Binder design against a DUF6438 domain-containing protein from Sphingobacterium

The surface covered by the binder centered on a strand of the target, the short turn after it, and the beginning of a helix, with loops from both ends of the chain at its edges. The target was a DUF6438 domain-containing protein from Sphingobacterium, and the binder was a helical miniprotein of 84 residues. All structures, and all judgments of whether a change strengthened, weakened or maintained binding, came from computation rather than measurement.

Target sequence: MKYLLFSFTVLLFISCKSYKTGDSVNKKYEIEEVSFSRKPCFGTCPVFVLKISKNGTAQLDADNFLKNGLKGKYVTQISTGDLYKIMKQLNELQFPELKDDYGNRLISDLPSVHLEIRYQNDKIKKIRDYGNRGTAELEKLYKTIDEILYAQKWVPAQ

Starting binder sequence: SLEKLYEKQIKELEKATDKLIKEVEKKNGGKFSELAKLKILAQFNGFVYEQAGKAKTKEEMKTFDKAVKVEFKKLKKELKKLAQ

Computed backbone of the complex, before any changes:
Amino acid sequence: MKYLLFSFTVLLFISCKSYKTGDSVNKKYEIEEVSFSRKPCFGTCPVFVLKISKNGTAQLDADNFLKNGLKGKYVTQISTGDLYKIMKQLNELQFPELKDDYGNRLISDLPSVHLEIRYQNDKIKKIRDYGNRGTAELEKLYKTIDEILYAQKWVPAQ
Amino acid sequence: SLEKLYEKQIKELEKATDKLIKEVEKKNGGKFSELAKLKILAQFNGFVYEQAGKAKTKEEMKTFDKAVKVEFKKLKKELKKLAQ
Repeated sequence: MKYLLFSFTVLLFISCKSYKTGDSVNKKYEIEEVSFSRKPCFGTCPVFVLKISKNGTAQLDADNFLKNGLKGKYVTQISTGDLYKIMKQLNELQFPELKDDYGNRLISDLPSVHLEIRYQNDKIKKIRDYGNRGTAELEKLYKTIDEILYAQKWVPAQ
Repeated sequence: SLEKLYEKQIKELEKATDKLIKEVEKKNGGKFSELAKLKILAQFNGFVYEQAGKAKTKEEMKTFDKAVKVEFKKLKKELKKLAQ
């Protein structure tokens, strides 16, 4: 009898935890803004703050070592498709359930990503990923955001 | 699936938007205000995002498609007006 209960529980949990495609067109968590920051490392890693609003407005504060050589403050409008890619990945990795902190602080001088997501009427999720390897799904998100950032035509803000 | 329908719709919309922007910029001779263009695009993209959040069924996806097509006509008028 104990073994039958365990089998039932495992199957139900797996089925219930599956991401539902129909609910995920783009608003499962009602994301309002995504702030993606790459922090200084030892060396020439890119350093910037990128903020993306739900209307696709993107604001870049470029400090140093970006692949496109930008420094200063910029604005652009990302496409509805690029916005969808970011929102889809955030919904699929269930960002509210992630840890606040990742990585081994005993290793010095690694790069880090700080992710701040405002959603559902002022709820905020903050993720600090020391070493940029928090989860495989987070690494995929970072790659997607970088690809979108470097594909834009950036307009100086002011 | 609804996700595949949305992805197809968004891909077609990106193509149409890119074509429209190129045509307007070419006609304007490069005197196009970039910040004004971004503001107009932000209004359109914000509308698409809000409408997509309402589309949870196949019938609501048809409503989404119709609403976006109407809004795209508004986008076209606004960008052409900006380029004059």

Two binder helices formed the starting interface. On the first, Tyr6, Glu7, Ile10 and Glu14 lay along target Tyr84, Thr80 and Ser79. On the second, Leu35, Leu38 and Leu41 covered the target strand from Val75 to Gln77 and nearby Val155, while binder Tyr49 reached target Asn26, Lys27 and Lys54. Each trial was made on, and compared with, the best design so far, called the reference.

Trial 1. E14W, in the first helix, was disfavored by the calculation. Binder Glu14 had made hydrogen bonds to target Ser79 and the backbone of Gly81, although it sat near the like charge of target Asp82. Tryptophan merely rested against Ser79. Removing the charge apparently did not make up for losing the hydrogen bonds, and the starting design remained the reference.

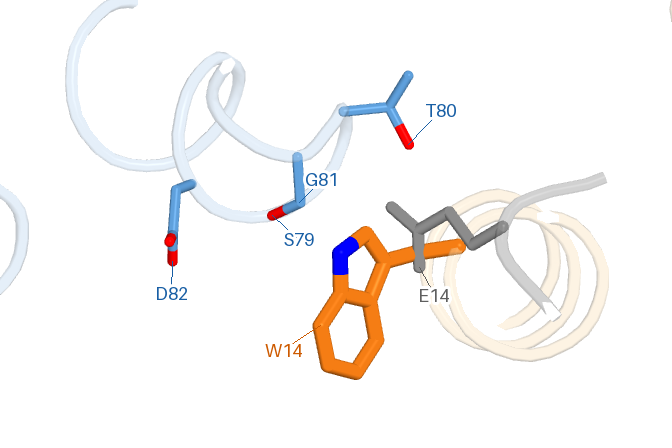
E14W beside target Ser79, Thr80, Gly81 and Asp82, with the old side chain in gray, the new one in orange and target residues in blue. Only one of the repeated predictions is pictured each time, with dashes for its possible hydrogen bonds; the text goes by what most predictions agree on, which may be fewer bonds.

Trial 2. E3K and N45E, one in each interface helix, were strongly disfavored and were dropped. Binder Glu3 had formed a salt bridge with target Lys88, and binder Asn45 had hydrogen-bonded to the backbone of target Ile78. The variant docked differently, with its Lys3 grazing target Asn104 and its Glu45 pairing with target Lys39. A positive charge facing lysine, or an acid facing the turn, could have unsettled the original arrangement, but the two effects were not separated.

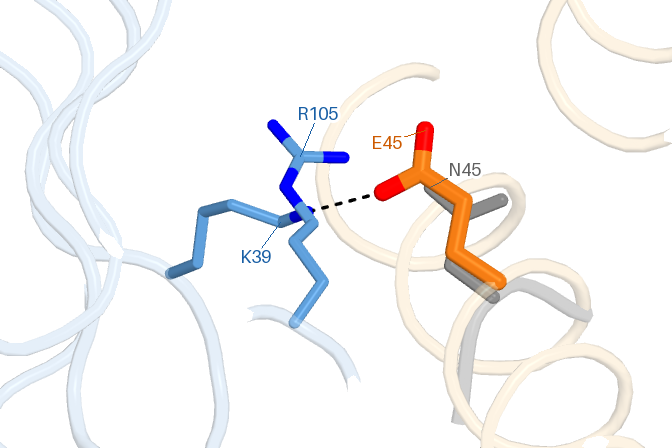
N45E with target Lys39 and Arg105, the old binder superimposed on the new pose.

Trial 3. L41S, in the second helix, was also strongly disfavored, leaving the reference as it was. Binder Leu41 had lain against target Gln77; with serine there, the binder could not be placed reliably. A small polar side chain probably could not replace the broad nonpolar surface that leucine offered the strand.

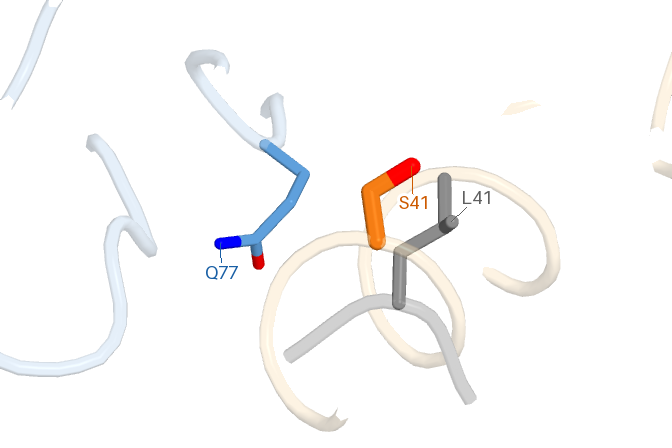
L41S near target Gln77, the variant superimposed on the earlier design's pose.

Trial 4. E14D was favored by the calculation and became the reference. Like glutamate, binder Asp14 hydrogen-bonded to target Ser79 and the Gly81 backbone. It also nestled against target Thr80, bonded to both its side chain and its backbone, and no longer crowded target Asp82. Backbone amides at the start of a helix lack their usual partners, and the shorter acid seems to have been better placed to accept their hydrogen bonds. The gain came despite the loss of a bond from the backbone of binder Ala42 to target Gln77.

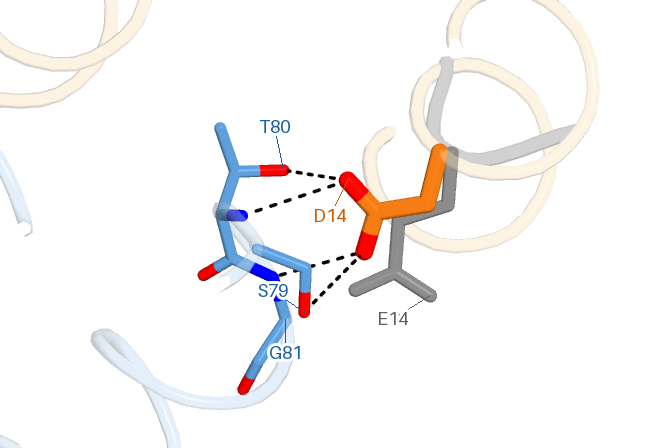
E14D with target Ser79, Thr80 and Gly81, the old binder superimposed on the new pose.

Trial 5. E34Q and Y49Q, both in the second helix, were favored together and joined Asp14 in the reference. Binder residue 34 touched target Val155 before and after. Binder Tyr49 had contacted target Asn26, Lys27 and Lys54 and hydrogen-bonded to the Ile31 backbone, whereas Gln49 lay against target Leu83. Meanwhile, target Thr80 lost its side-chain hydrogen bond with binder Asp14 and its contact with binder Asn45. The slimmer residue at 49 may have fitted better beside the target helix, but removing the charge at 34 could also have contributed.

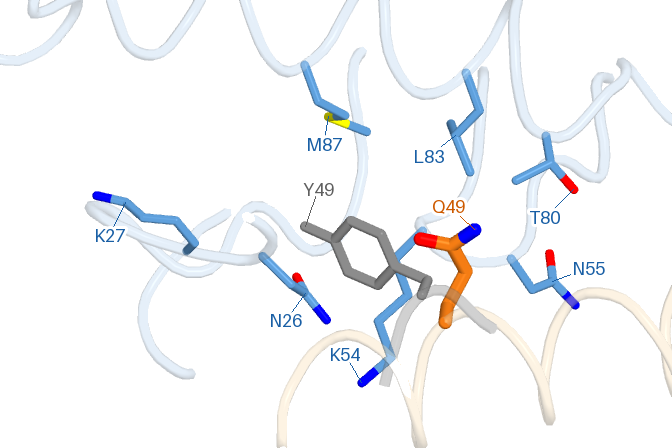
Y49Q among target Asn26, Lys27, Lys54, Leu83 and their neighbors.

Trial 6. With L35M, the calculation showed no real preference, so leucine stayed. Binder Leu35, early in the second helix, had touched target Val155; methionine kept that contact and also reached target Val75. Either nonpolar side chain appeared adequate for this pair of valines.

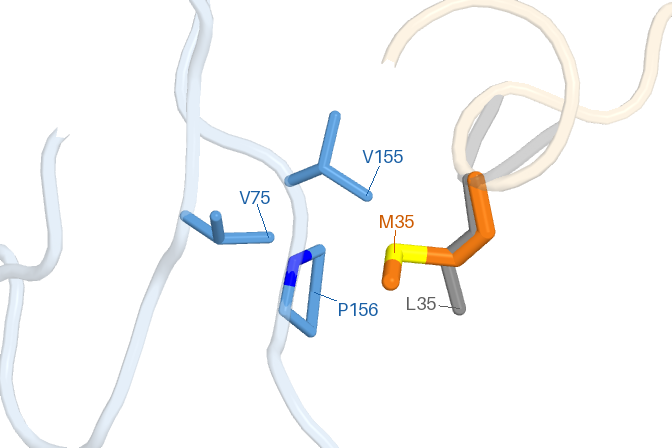
L35M beside target Val75, Val155 and Pro156.

Trial 7. Combining D14M with Q49Y gave a strongly disfavored design, which was set aside. Binder Met14 touched target Ser79 and Gly81 but lacked aspartate's hydrogen bonds to the Thr80 and Gly81 backbone. Binder Tyr49 left target Leu83 and resumed its former contacts around target Lys27. The salt bridge to target Lys88 also moved from binder Glu7 to Glu3. Losing the backbone bonds was a plausible cost, although this trial could not divide the penalty between the changes.

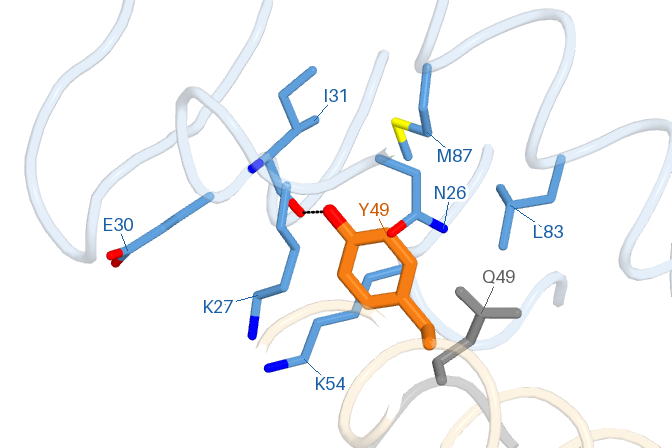
Q49Y with target residues including Asn26, Lys27, Ile31, Lys54 and Leu83.

Trial 8. K56L, in the loop after the second helix, was neither favored nor disfavored and was not kept. Binder Lys56 had rested on target Ser24. Leucine touched both Ser24 and Asp23, and binder Gln49 gained a hydrogen bond to target Asn26. The positive charge seemed dispensable at this edge of the interface.

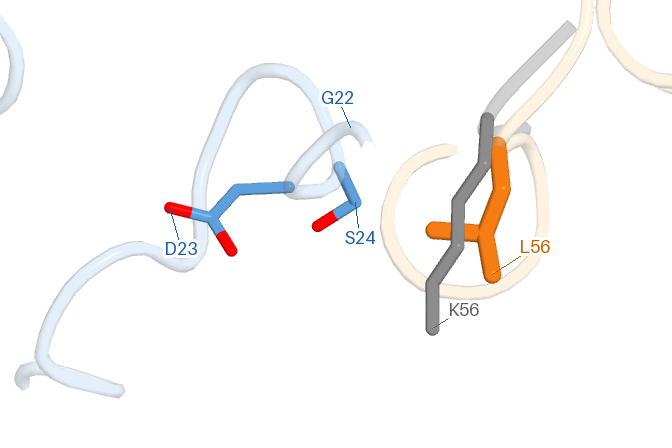
K56L beside target Gly22, Asp23 and Ser24.

Trial 9. K56V came out level with the reference, which retained lysine. Valine extended the contact from target Ser24 to Gly22 and Asp23, and binder Gln49 again bonded to target Asn26. This polar stretch of the target probably offered little reward for a hydrophobic partner, even one that touched more of it.

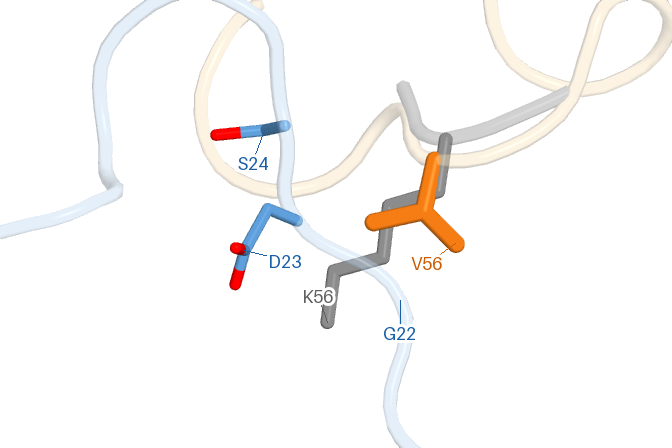
K56V beside target Gly22, Asp23 and Ser24.

Trial 10. The pair E3D and Q49R was disfavored, and neither was carried forward. Binder Glu3 had only brushed target Val25, Tyr84 and Lys88, and Asp3 brushed Tyr84 alone. Binder Arg49 exchanged the contact with target Leu83 for one with Met87 and a hydrogen bond to the Lys54 backbone. Binder Asp14 also regained bonds to target Ser79 and Thr80. These gains did not explain the outcome; leaving Leu83, or bringing a positive charge near a target lysine, may have outweighed them.

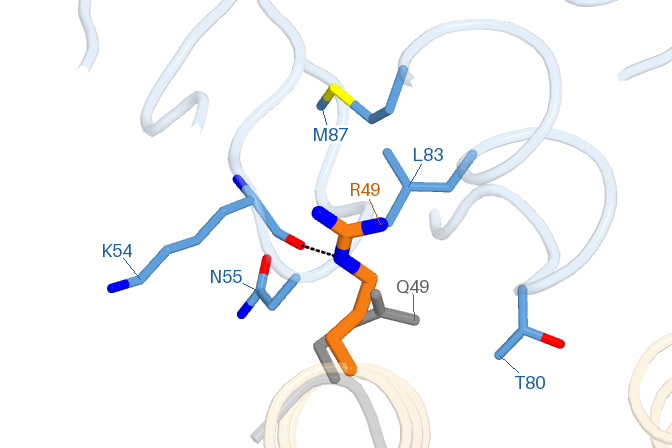
Q49R among target Lys54, Asn55, Thr80, Leu83 and Met87.

Trial 11. I10Y and D14M, a turn apart in the first helix, were heavily disfavored by the calculation and discarded. Binder Ile10 had fitted against target Thr80 and Tyr84, next to the backbone hydrogen bonds made by binder Asp14. No dependable arrangement emerged for the variant. The tyrosine ring may have been too bulky, but losing aspartate could have been enough by itself.

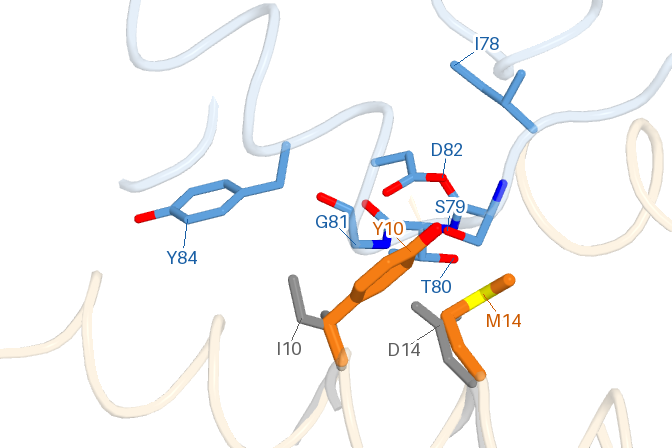
I10Y and D14M near target Ile78 through Asp82 and Tyr84, the variant superimposed on the earlier design's pose.

Trial 12. Q49M was disfavored by a wide margin, and glutamine stayed. Both side chains lay against target Leu83. Elsewhere, binder Tyr6 lost contact with target Val25, while binder Glu3 gained a hydrogen bond to target Tyr84 and a salt bridge to Lys88. The contacts did not readily account for so large a penalty. Since the two side chains are similar in size, glutamine's polar tip may have mattered.

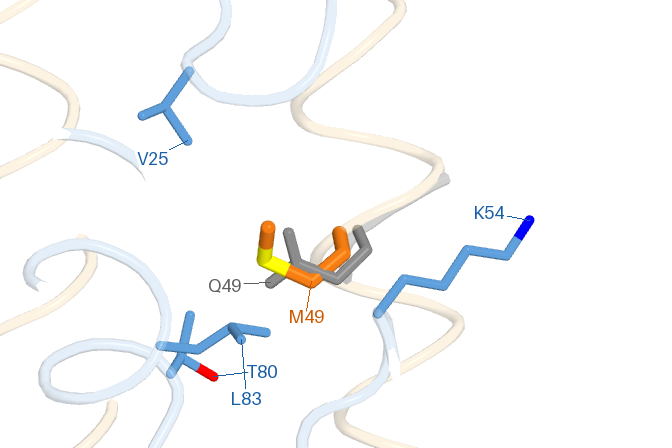
Q49M with target Val25, Lys54, Thr80 and Leu83, the old binder superimposed on the new pose.

Trial 13. A42G, midway along the second helix, left the calculation essentially indifferent, so alanine remained. Binder Ala42 had lightly touched target Asn55, Thr57 and Gln77, while Gly42 made backbone hydrogen bonds to Asn55 and Gln77. Any benefit from those bonds may have been offset by glycine's weaker tendency to form a helix.

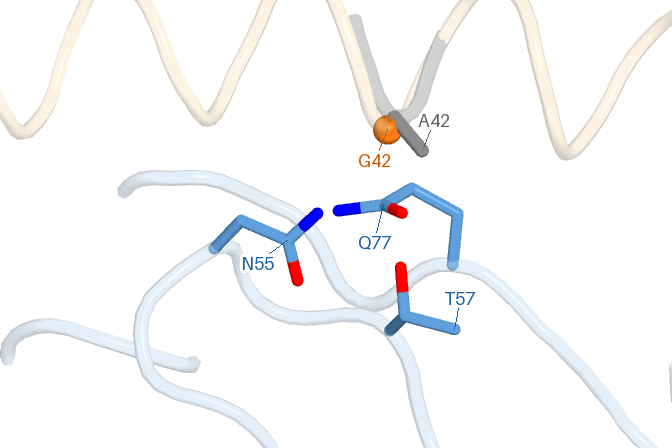
A42G beside target Asn55, Thr57 and Gln77.

Trial 14. L2T and E7D, both in the first helix, proved strongly disfavored and were not adopted. Binder residue 2 only skimmed the target near Asp23 in either form. Binder Glu7, however, had hydrogen-bonded to target Tyr84 and formed a salt bridge with Lys88. Asp7 still touched Tyr84 but made neither bond, and binder Ile10 lost its contact with that ring. The shorter acid probably lacked the necessary reach, although an effect of Thr2 could not be excluded.

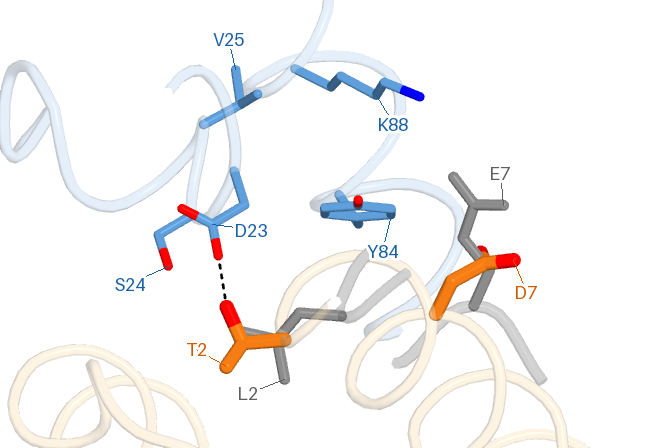
E7D and L2T with target Asp23, Ser24, Val25, Tyr84 and Lys88.

Trial 15. When D14Y was paired with N45T, the calculation strongly disfavored the result, and the reference stood. Binder Asp14 had bonded to the start of the target helix, and binder Asn45 had leaned on target Gln77. The variant's placement was too uncertain to assign contacts. Tyrosine was unlikely to mimic a compact acid, and branched threonine may have suited the second helix poorly, but neither was tested alone.

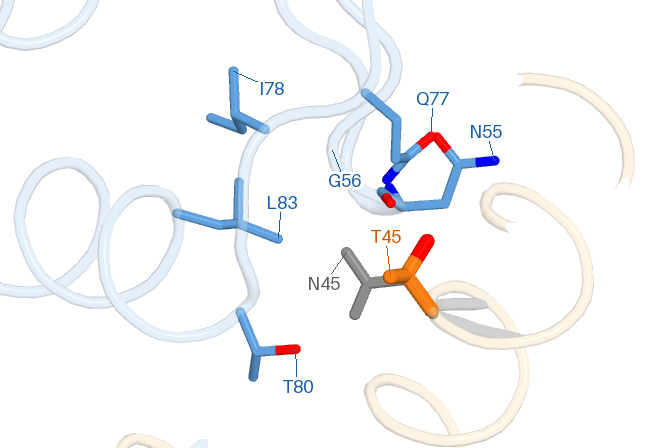
N45T near target Asn55, Gln77, Ile78, Thr80 and their neighbors, the variant superimposed on the earlier design's pose.

Trial 16. G53A, near the end of the second helix, was neither favored nor disfavored, and glycine was retained. Binder Gly53 had no consistent target contact. Alanine just reached target Lys27, and binder Asn45 picked up a contact with target Asn55. There appeared to be room for a methyl group, but little for it to do.

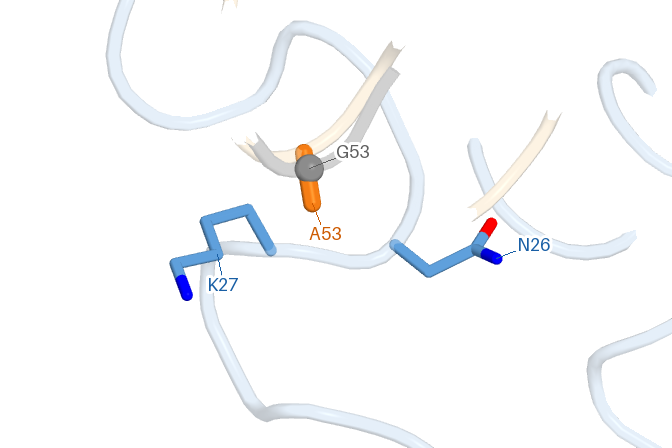
G53A beside target Asn26 and Lys27.

Trial 17. D14M on its own was strongly disfavored and was rejected. With binder Asp14 no longer available to bond to the backbone of target Thr80 and Gly81, the calculation found no convincing way to seat the binder. Methionine at 14 was therefore sufficient for a large penalty, so trials 7 and 11 could not establish that Q49Y or I10Y was harmful alone.

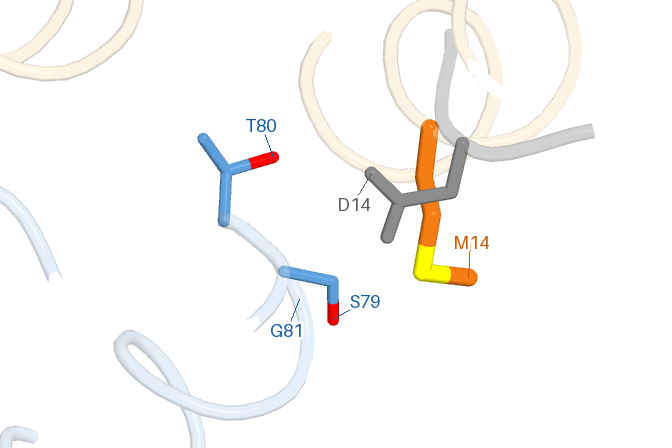
D14M beside target Ser79, Thr80 and Gly81.

The best design overall was the one from trial 5, carrying E14D, E34Q and Y49Q. The calculation strongly favored it over the start, and its interface was predicted with confidence.

Final binder sequence: SLEKLYEKQIKELDKATDKLIKEVEKKNGGKFSQLAKLKILAQFNGFVQEQAGKAKTKEEMKTFDKAVKVEFKKLKKELKKLAQ

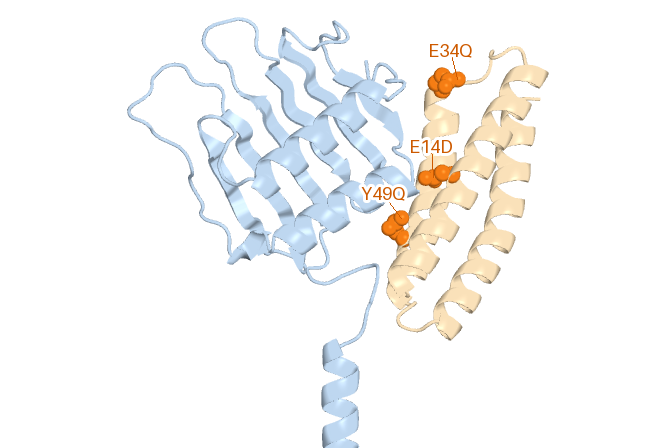
The final complex, with the target in pale blue, the binder in pale orange and the side chains changed by E14D, E34Q and Y49Q as orange spheres.

What the predictions favored most clearly was a short acid at binder position 14, accepting hydrogen bonds from the backbone of target Thr80 and Gly81. Further along the same target helix, the favored design used the longer acid Glu7 to reach target Tyr84 and Lys88, with binder Tyr6 and Ile10 also lying against Tyr84. Side-chain length thus seemed to matter as well as charge. On the second binder helix, nonpolar Leu35, Leu38 and Leu41 covered the target strand and Val155; methionine was tolerated at 35, and Leu38 was never varied. Glutamine was the preferred residue at binder position 49, beside target Leu83, although its advantage over tyrosine was not separated from that of Gln34.

The predictions argued against large hydrophobic residues at binder position 14, serine at 41 and methionine at 49. With less certainty, because the changes came in pairs, they also argued against shortening Glu7, replacing Asn45, reversing the charge at 3 or putting arginine at 49. Extra contacts from binder positions 42, 53 and 56 left predicted binding about the same.